# Nanobody contacts on an Asp23/Gls24 family protein

The target, an Asp23/Gls24 family envelope stress response protein from Actinomycetes, presents a mostly helical site where acidic, polar and hydrophobic side chains lie close together. A binder has to cover this mixed surface while making up for the water it strips from the polar groups. Every effect on binding described here is a prediction, drawn from structures that are themselves modeled rather than measured.

Target sequence: MPSYRVTLVVGALAPGVAPASVLPAARDAALELAVVEASDVQVVSGQARLVVRFAAESRELARQIGGHVASTVGTIAEVESWRITERVKSAWL

Starting nanobody (VHH): QVQLQESGGGLVQPGSSLRLSCAASGFTFSEHPMHWVRQAPGKGPEWVSIITKSSIFTNYATSVKGRFSISRDNPSKTLYLQMNSLRPEDSAVYYCARGSRGGETLLSVDAVDYRGQGTQVTVSS

Predicted structure:
Amino acid sequence: MPSYRVTLVVGALAPGVAPASVLPAARDAALELAVVEASDVQVVSGQARLVVRFAAESRELARQIGGHVASTVGTIAEVESWRITERVKSAWL
Amino acid sequence: QVQLQESGGGLVQPGSSLRLSCAASGFTFSEHPMHWVRQAPGKGPEWVSIITKSSIFTNYATSVKGRFSISRDNPSKTLYLQMNSLRPEDSAVYYCARGSRGGETLLSVDAVDYRGQGTQVTVSS
């Protein structure tokens, strides 16, 4: 089964939201719909990004799962952008 | 002690609507995705629909998309399936089912860990 990654660029948190709760919310949203392989927070060029890796049967389904993750996080933080990439050999495309 | 009790099935004519209900108990309903699965005589189980725990995401089998609508009410621990424009091929026993986490496929019967006893829907002239 192919591996996919949803990457969310996260902006301001909603009032009262603990920063430590945001990645767990993203991971839990993905777990409703897929096998989650990993999750992490990365900093790229000074920007925080949430990364959730999961298995899905197709890119179309992976995009639906990623959209659900983004919508769920969007209830507690600004999601500035998000994207889906697929593991192809040693790369993420 | 997971219990799922479906109701609302019946015998109807093509083009009719039905609303199925499922009362859940014995687990924290609001923390699980929920599904509808159906099984027609002589066929294997067919996945019908999913709703996530907060209702942010829903999806449907291609055969029912646009005609069926899944919803839930977490305070009352109740799952619903609104079925419109019913066809003879929709005739089946309909099961309320609790989703397991981390399943390999979300749009299949393998995504559920418990189901109820079912309610019969028969669409016939």

Numbering runs sequentially along each chain, not by an antibody scheme. Changes are always in the binder, and each design is compared with the working design, the best one up to that point.

## CDR2 and CDR3 around target L33

The first design, I56H in CDR2, ranks far worse than the start. Binder I56 rests against H68 and T72 on a target helix, whereas the histidine variant cannot be placed reliably on the target. A flat, polar ring may be a poor substitute for a branched hydrocarbon here. I56 stays.

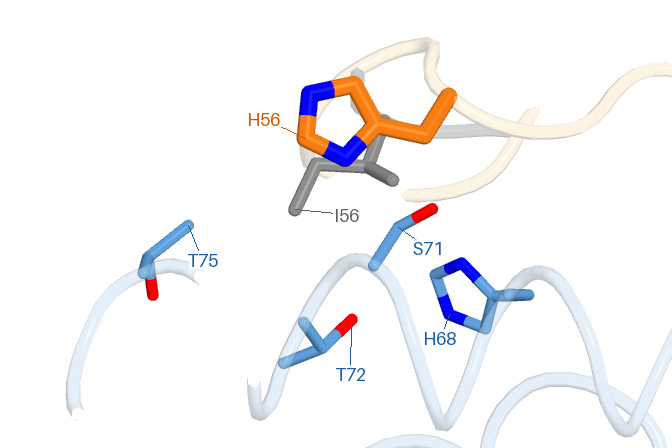
I56H near target H68, S71, T72 and T75, with the old side chain in gray, the new one in orange and target residues in blue. These views use one predicted model apiece and draw its polar contacts as dashes; the description keeps to bonds found in a majority of the models.

With F57I, at the next position, predicted binding is much weaker. The phenylalanine lies against target L33, Q64 and H68, and without it the modeled complex is uncertain. Since isoleucine is also hydrophobic, the reach and flat face of the ring probably matter. F57 is kept.

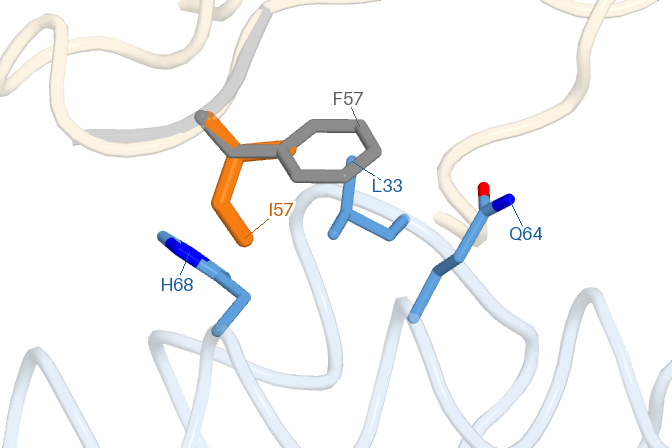
F57I, overlaid on the earlier design's pose, with target L33, Q64 and H68.

T105S, in CDR3, leaves the ranking about the same. Threonine sits against the target loop residue E57, while serine only grazes target L33. The threonine methyl group and its packing seem to contribute little, and the start remains the working design.

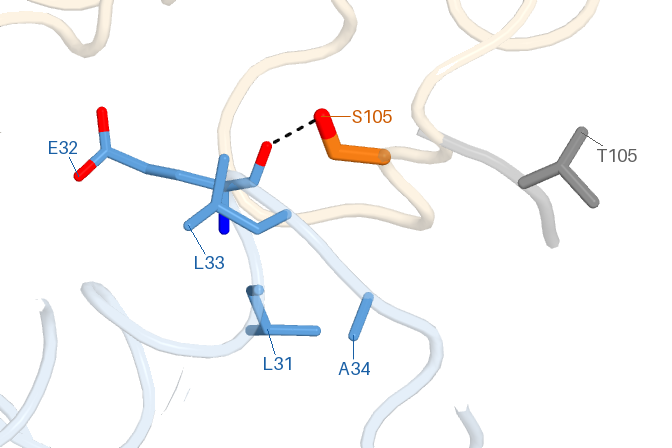
T105S beside target L31, E32, L33 and A34, with the old binder overlaid on the new pose.

The CDR2 change T52H ranks far worse. Binder T52 fits among target E32, L33 and H68, and the variant has no dependable binding arrangement. A likely reading is that a space suited to threonine cannot hold an imidazole ring. The change is dropped.

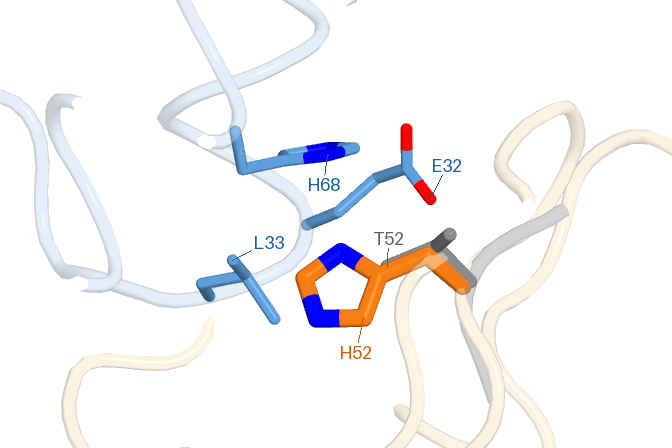
T52H, overlaid on the earlier design's pose, with target E32, L33 and H68.

L106F, in CDR3, makes predicted binding much stronger. Leucine contacts target L33 and A34. Phenylalanine keeps the L33 contact and reaches target I65, and its backbone forms a hydrogen bond with the backbone of L33. The larger ring appears to fill this hydrophobic patch more completely, outweighing the loss of contact between binder T105 and target E57. This becomes the working design.

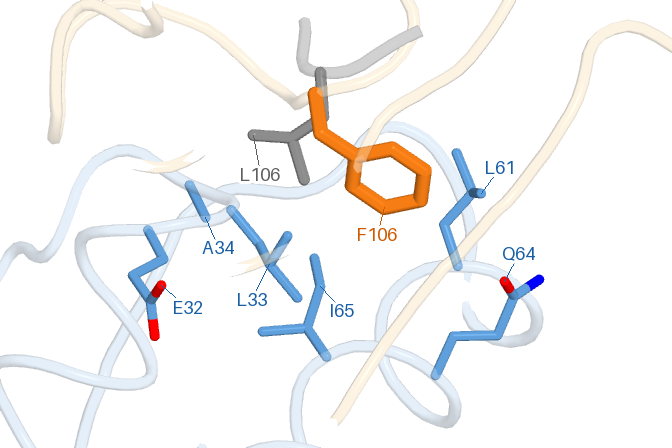
L106F among target E32, L33, A34, L61, Q64 and I65.

## Target D28, E32 and the neighboring helical surface

The next design combines K53H/E104R and ranks worse. In CDR2, K53 forms a salt bridge with target D28, lies along target E32 and makes a backbone hydrogen bond to it. Histidine keeps the E32 contacts and adds a hydrogen bond there, but the salt bridge disappears, as does the one from binder R101 to D28. CDR3 position 104 only brushes target L33, A34 and V35 with either side chain. Lost charge pairing is a plausible cause, since histidine is shorter than lysine and mostly neutral, but the two changes are not tested separately. Neither is kept.

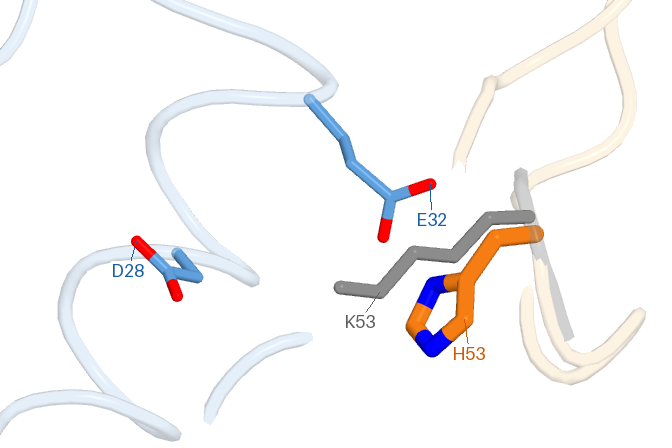
K53H with target D28 and E32.

Predicted binding is far weaker with I56Y. In place of the isoleucine's fit against target H68 and T72, the model offers no trustworthy complex. Together with I56H, this suggests that the helix surface suits a compact aliphatic group better than a ring bearing polar atoms. I56 stays.

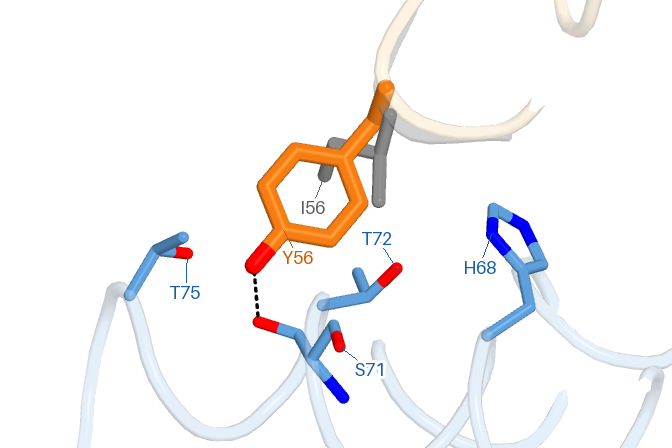
I56Y with target H68, S71, T72 and T75.

L107W, in CDR3, ranks worse than the working design. Tryptophan retains the leucine's contact with target L61 and extends to E57. Elsewhere in the loop, however, binder R101 loses its salt bridge to target D28, and binder G102 loses its backbone hydrogen bond to target L31. Accommodating the bulky indole may shift CDR3, so that a local gain costs contacts further along. L107 is retained.

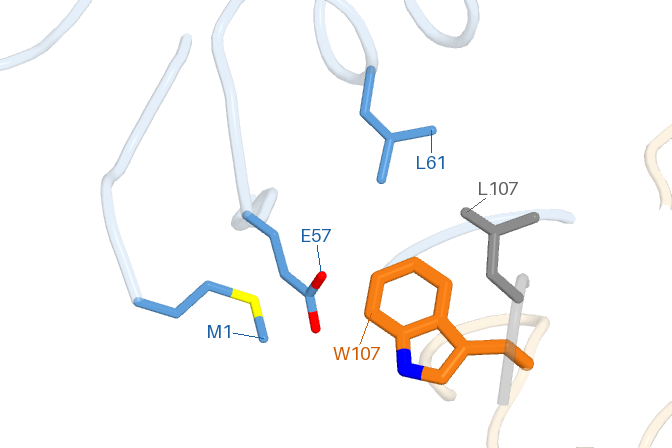
L107W with target M1, E57 and L61.

In CDR1, P33L gives much weaker predicted binding. The binder's proline sits against target E32, and the leucine variant has no well-defined position on the target. Leucine could crowd that contact, or the loop could need the backbone restraint that proline supplies. The working design keeps P33.

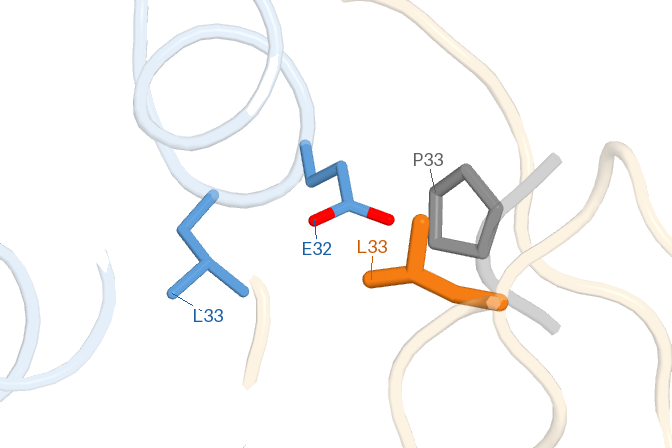
Binder P33L beside target E32 and L33.

F106D ranks far worse. It removes the ring that contacts target L33 and I65, and no reliable complex emerges. Burying a carboxylate among hydrocarbon side chains means shedding water with no charged partner in return, which probably adds to the cost of the lost packing. F106 stays.

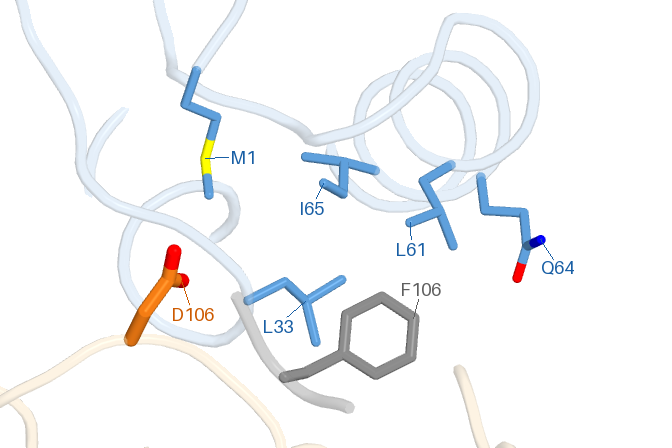
F106D, overlaid on the earlier design's pose, with target M1, L33, L61, Q64 and I65.

With T52N, predicted binding is far weaker. Threonine's contacts with target E32, L33 and H68 give way to an uncertain placement of the binder. Asparagine is only a little larger than threonine, so bulk alone is unlikely to explain both this result and T52H. The site may favor threonine's branched shape and methyl group, and T52 is kept.

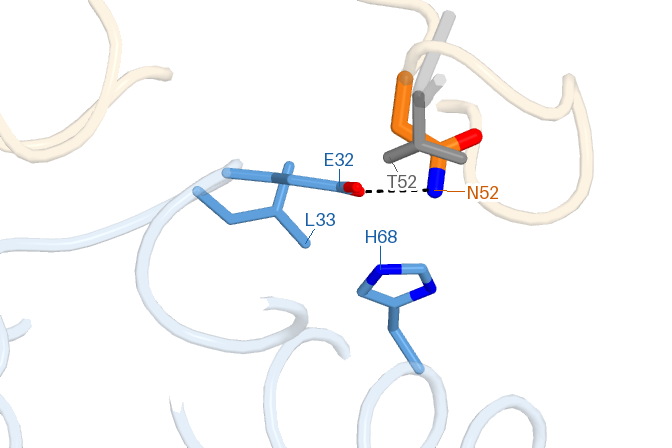
T52N with target E32, L33 and H68.

## CDR3 between target E57 and L31

T105N ranks better than the working design. With F106 in place, binder T105 only skims target M1, L33 and A55, whereas asparagine lies against target E57 and hydrogen-bonds to it. Its amide may reach a partner that the shorter threonine and serine do not bond with, although serine was tried before L106F. The neighbors also adjust: binder E104 meets target M1, and F106 gains contact with target Q64 while giving up its backbone hydrogen bond to L33. The working design now carries T105N/L106F.

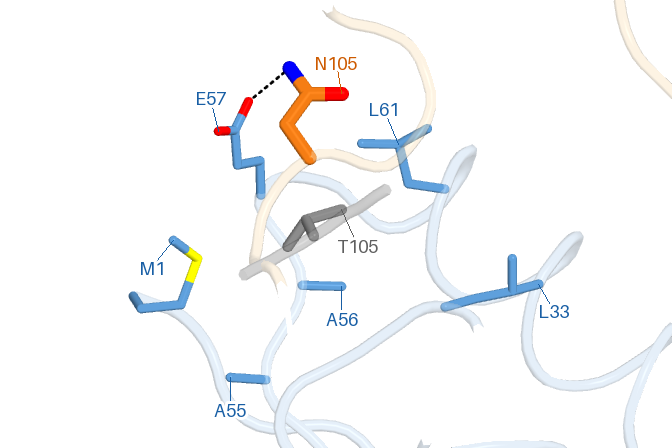
T105N with target M1, L33, A55, A56, E57 and L61.

G102I makes predicted binding much weaker. The glycine's backbone is hydrogen-bonded to that of target L31, but isoleucine makes no lasting contact with the target. Binder F106 recovers its backbone bond to target L33 and loses Q64, while binder E104 parts from target M1. Glycine probably permits a close approach or a backbone turn that a branched residue cannot manage. G102 stays.

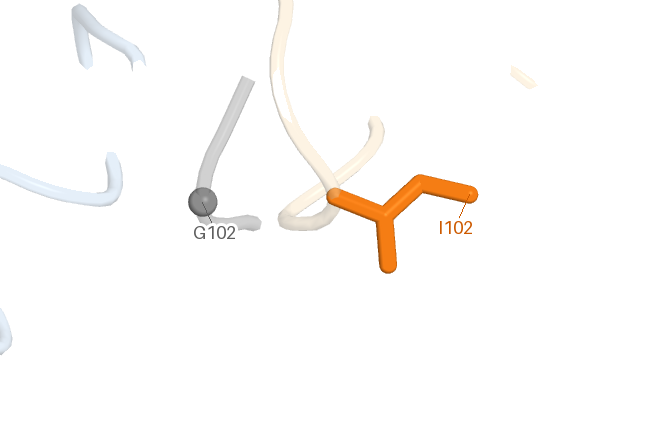
G102I, with the old binder overlaid on the new pose and no target residue near enough to be drawn.

## CDR2 positions 53 and 54 alongside CDR3

The charge reversal K53E ranks far worse. Lysine pairs with target D28 and contacts E32, whereas the glutamate variant cannot be positioned with any certainty. Repulsion from these acidic residues is the likely explanation, and the change is discarded.

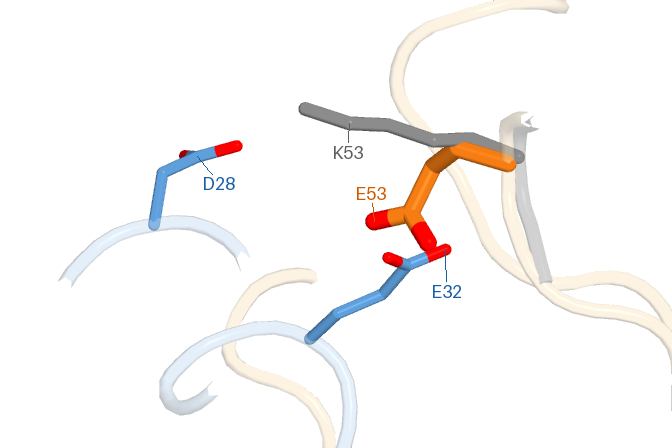
K53E, overlaid on the earlier design's pose, with target D28 and E32.

For K53Y/F106M, predicted binding is much weaker. Tyrosine preserves the packing and backbone hydrogen bond with target E32 but cannot form the salt bridge to D28. Methionine still contacts target L33, L61 and I65, though it misses Q64, which the phenylalanine reaches. Either loss could matter, and this design cannot divide the effect between them. K53 and F106 both remain.

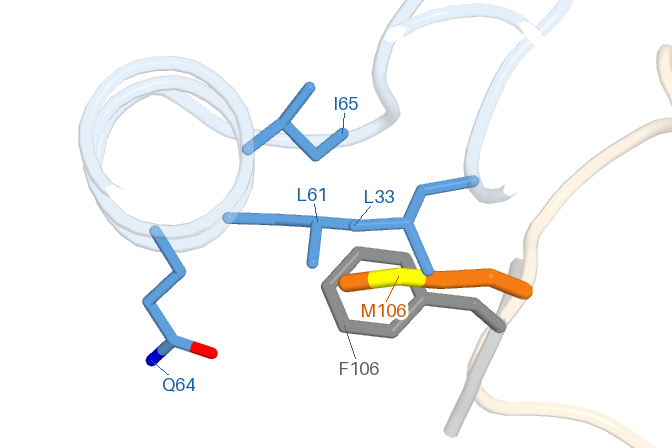
F106M with target L33, L61, Q64 and I65.

S54R/G103V ranks better. In CDR2, S54 has no consistent partner on the target, while the longer arginine hydrogen-bonds to target T75. In CDR3, position 103 keeps its backbone hydrogen bond to the backbone of target V35 as either glycine or valine. The arginine contact is the visible gain, but valine might also help by stiffening the loop, so the credit belongs to the pair. Both changes are carried forward.

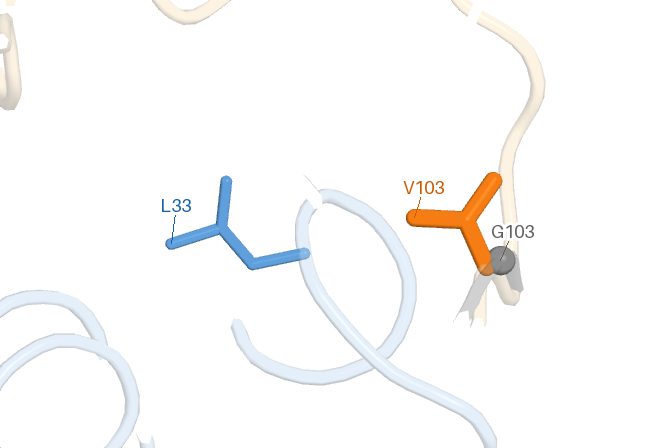
G103V near target L33.

## The interface as a whole

The best design overall carries S54R/G103V/T105N/L106F. It ranks far better than the start, and its interface is modeled with confidence.

Final sequence: QVQLQESGGGLVQPGSSLRLSCAASGFTFSEHPMHWVRQAPGKGPEWVSIITKRSIFTNYATSVKGRFSISRDNPSKTLYLQMNSLRPEDSAVYYCARGSRGVENFLSVDAVDYRGQGTQVTVSS

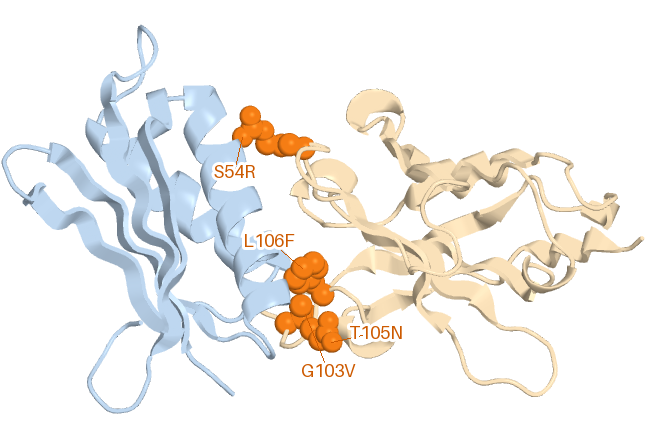
The whole final complex, with the target in pale blue, the binder in pale orange and side chains that differ from the start as orange spheres.

The predictions favor closely fitted packing around target L33 and the helical surface from L61 to T72. On the binder, that means phenylalanine at 57 and 106, aliphatic side chains at I56 and L107, and compact T52 and P33 against target E32.

Around this patch, they favor positive charge at binder K53 and R101, facing target D28. Side chains able to hydrogen-bond complete the rim, with binder N105 meeting target E57, N59 meeting Q64 and R54 meeting T75. R101 and N59 are never varied, and R54 is tested only with V103, so their individual value is less certain. CDR3 also holds target L31 and V35 through its backbone, an arrangement that favors glycine at 102 but accepts valine at 103.

The changes to avoid, on these predictions, are acidic residues at binder positions 53 or 106, histidine or asparagine at 52, polar rings at 56, loss of the ring at 57, and added bulk at 33, 102 or 107. An extra local contact is unlikely to pay if it comes at the expense of the salt bridges to target D28 or the backbone bond to L31.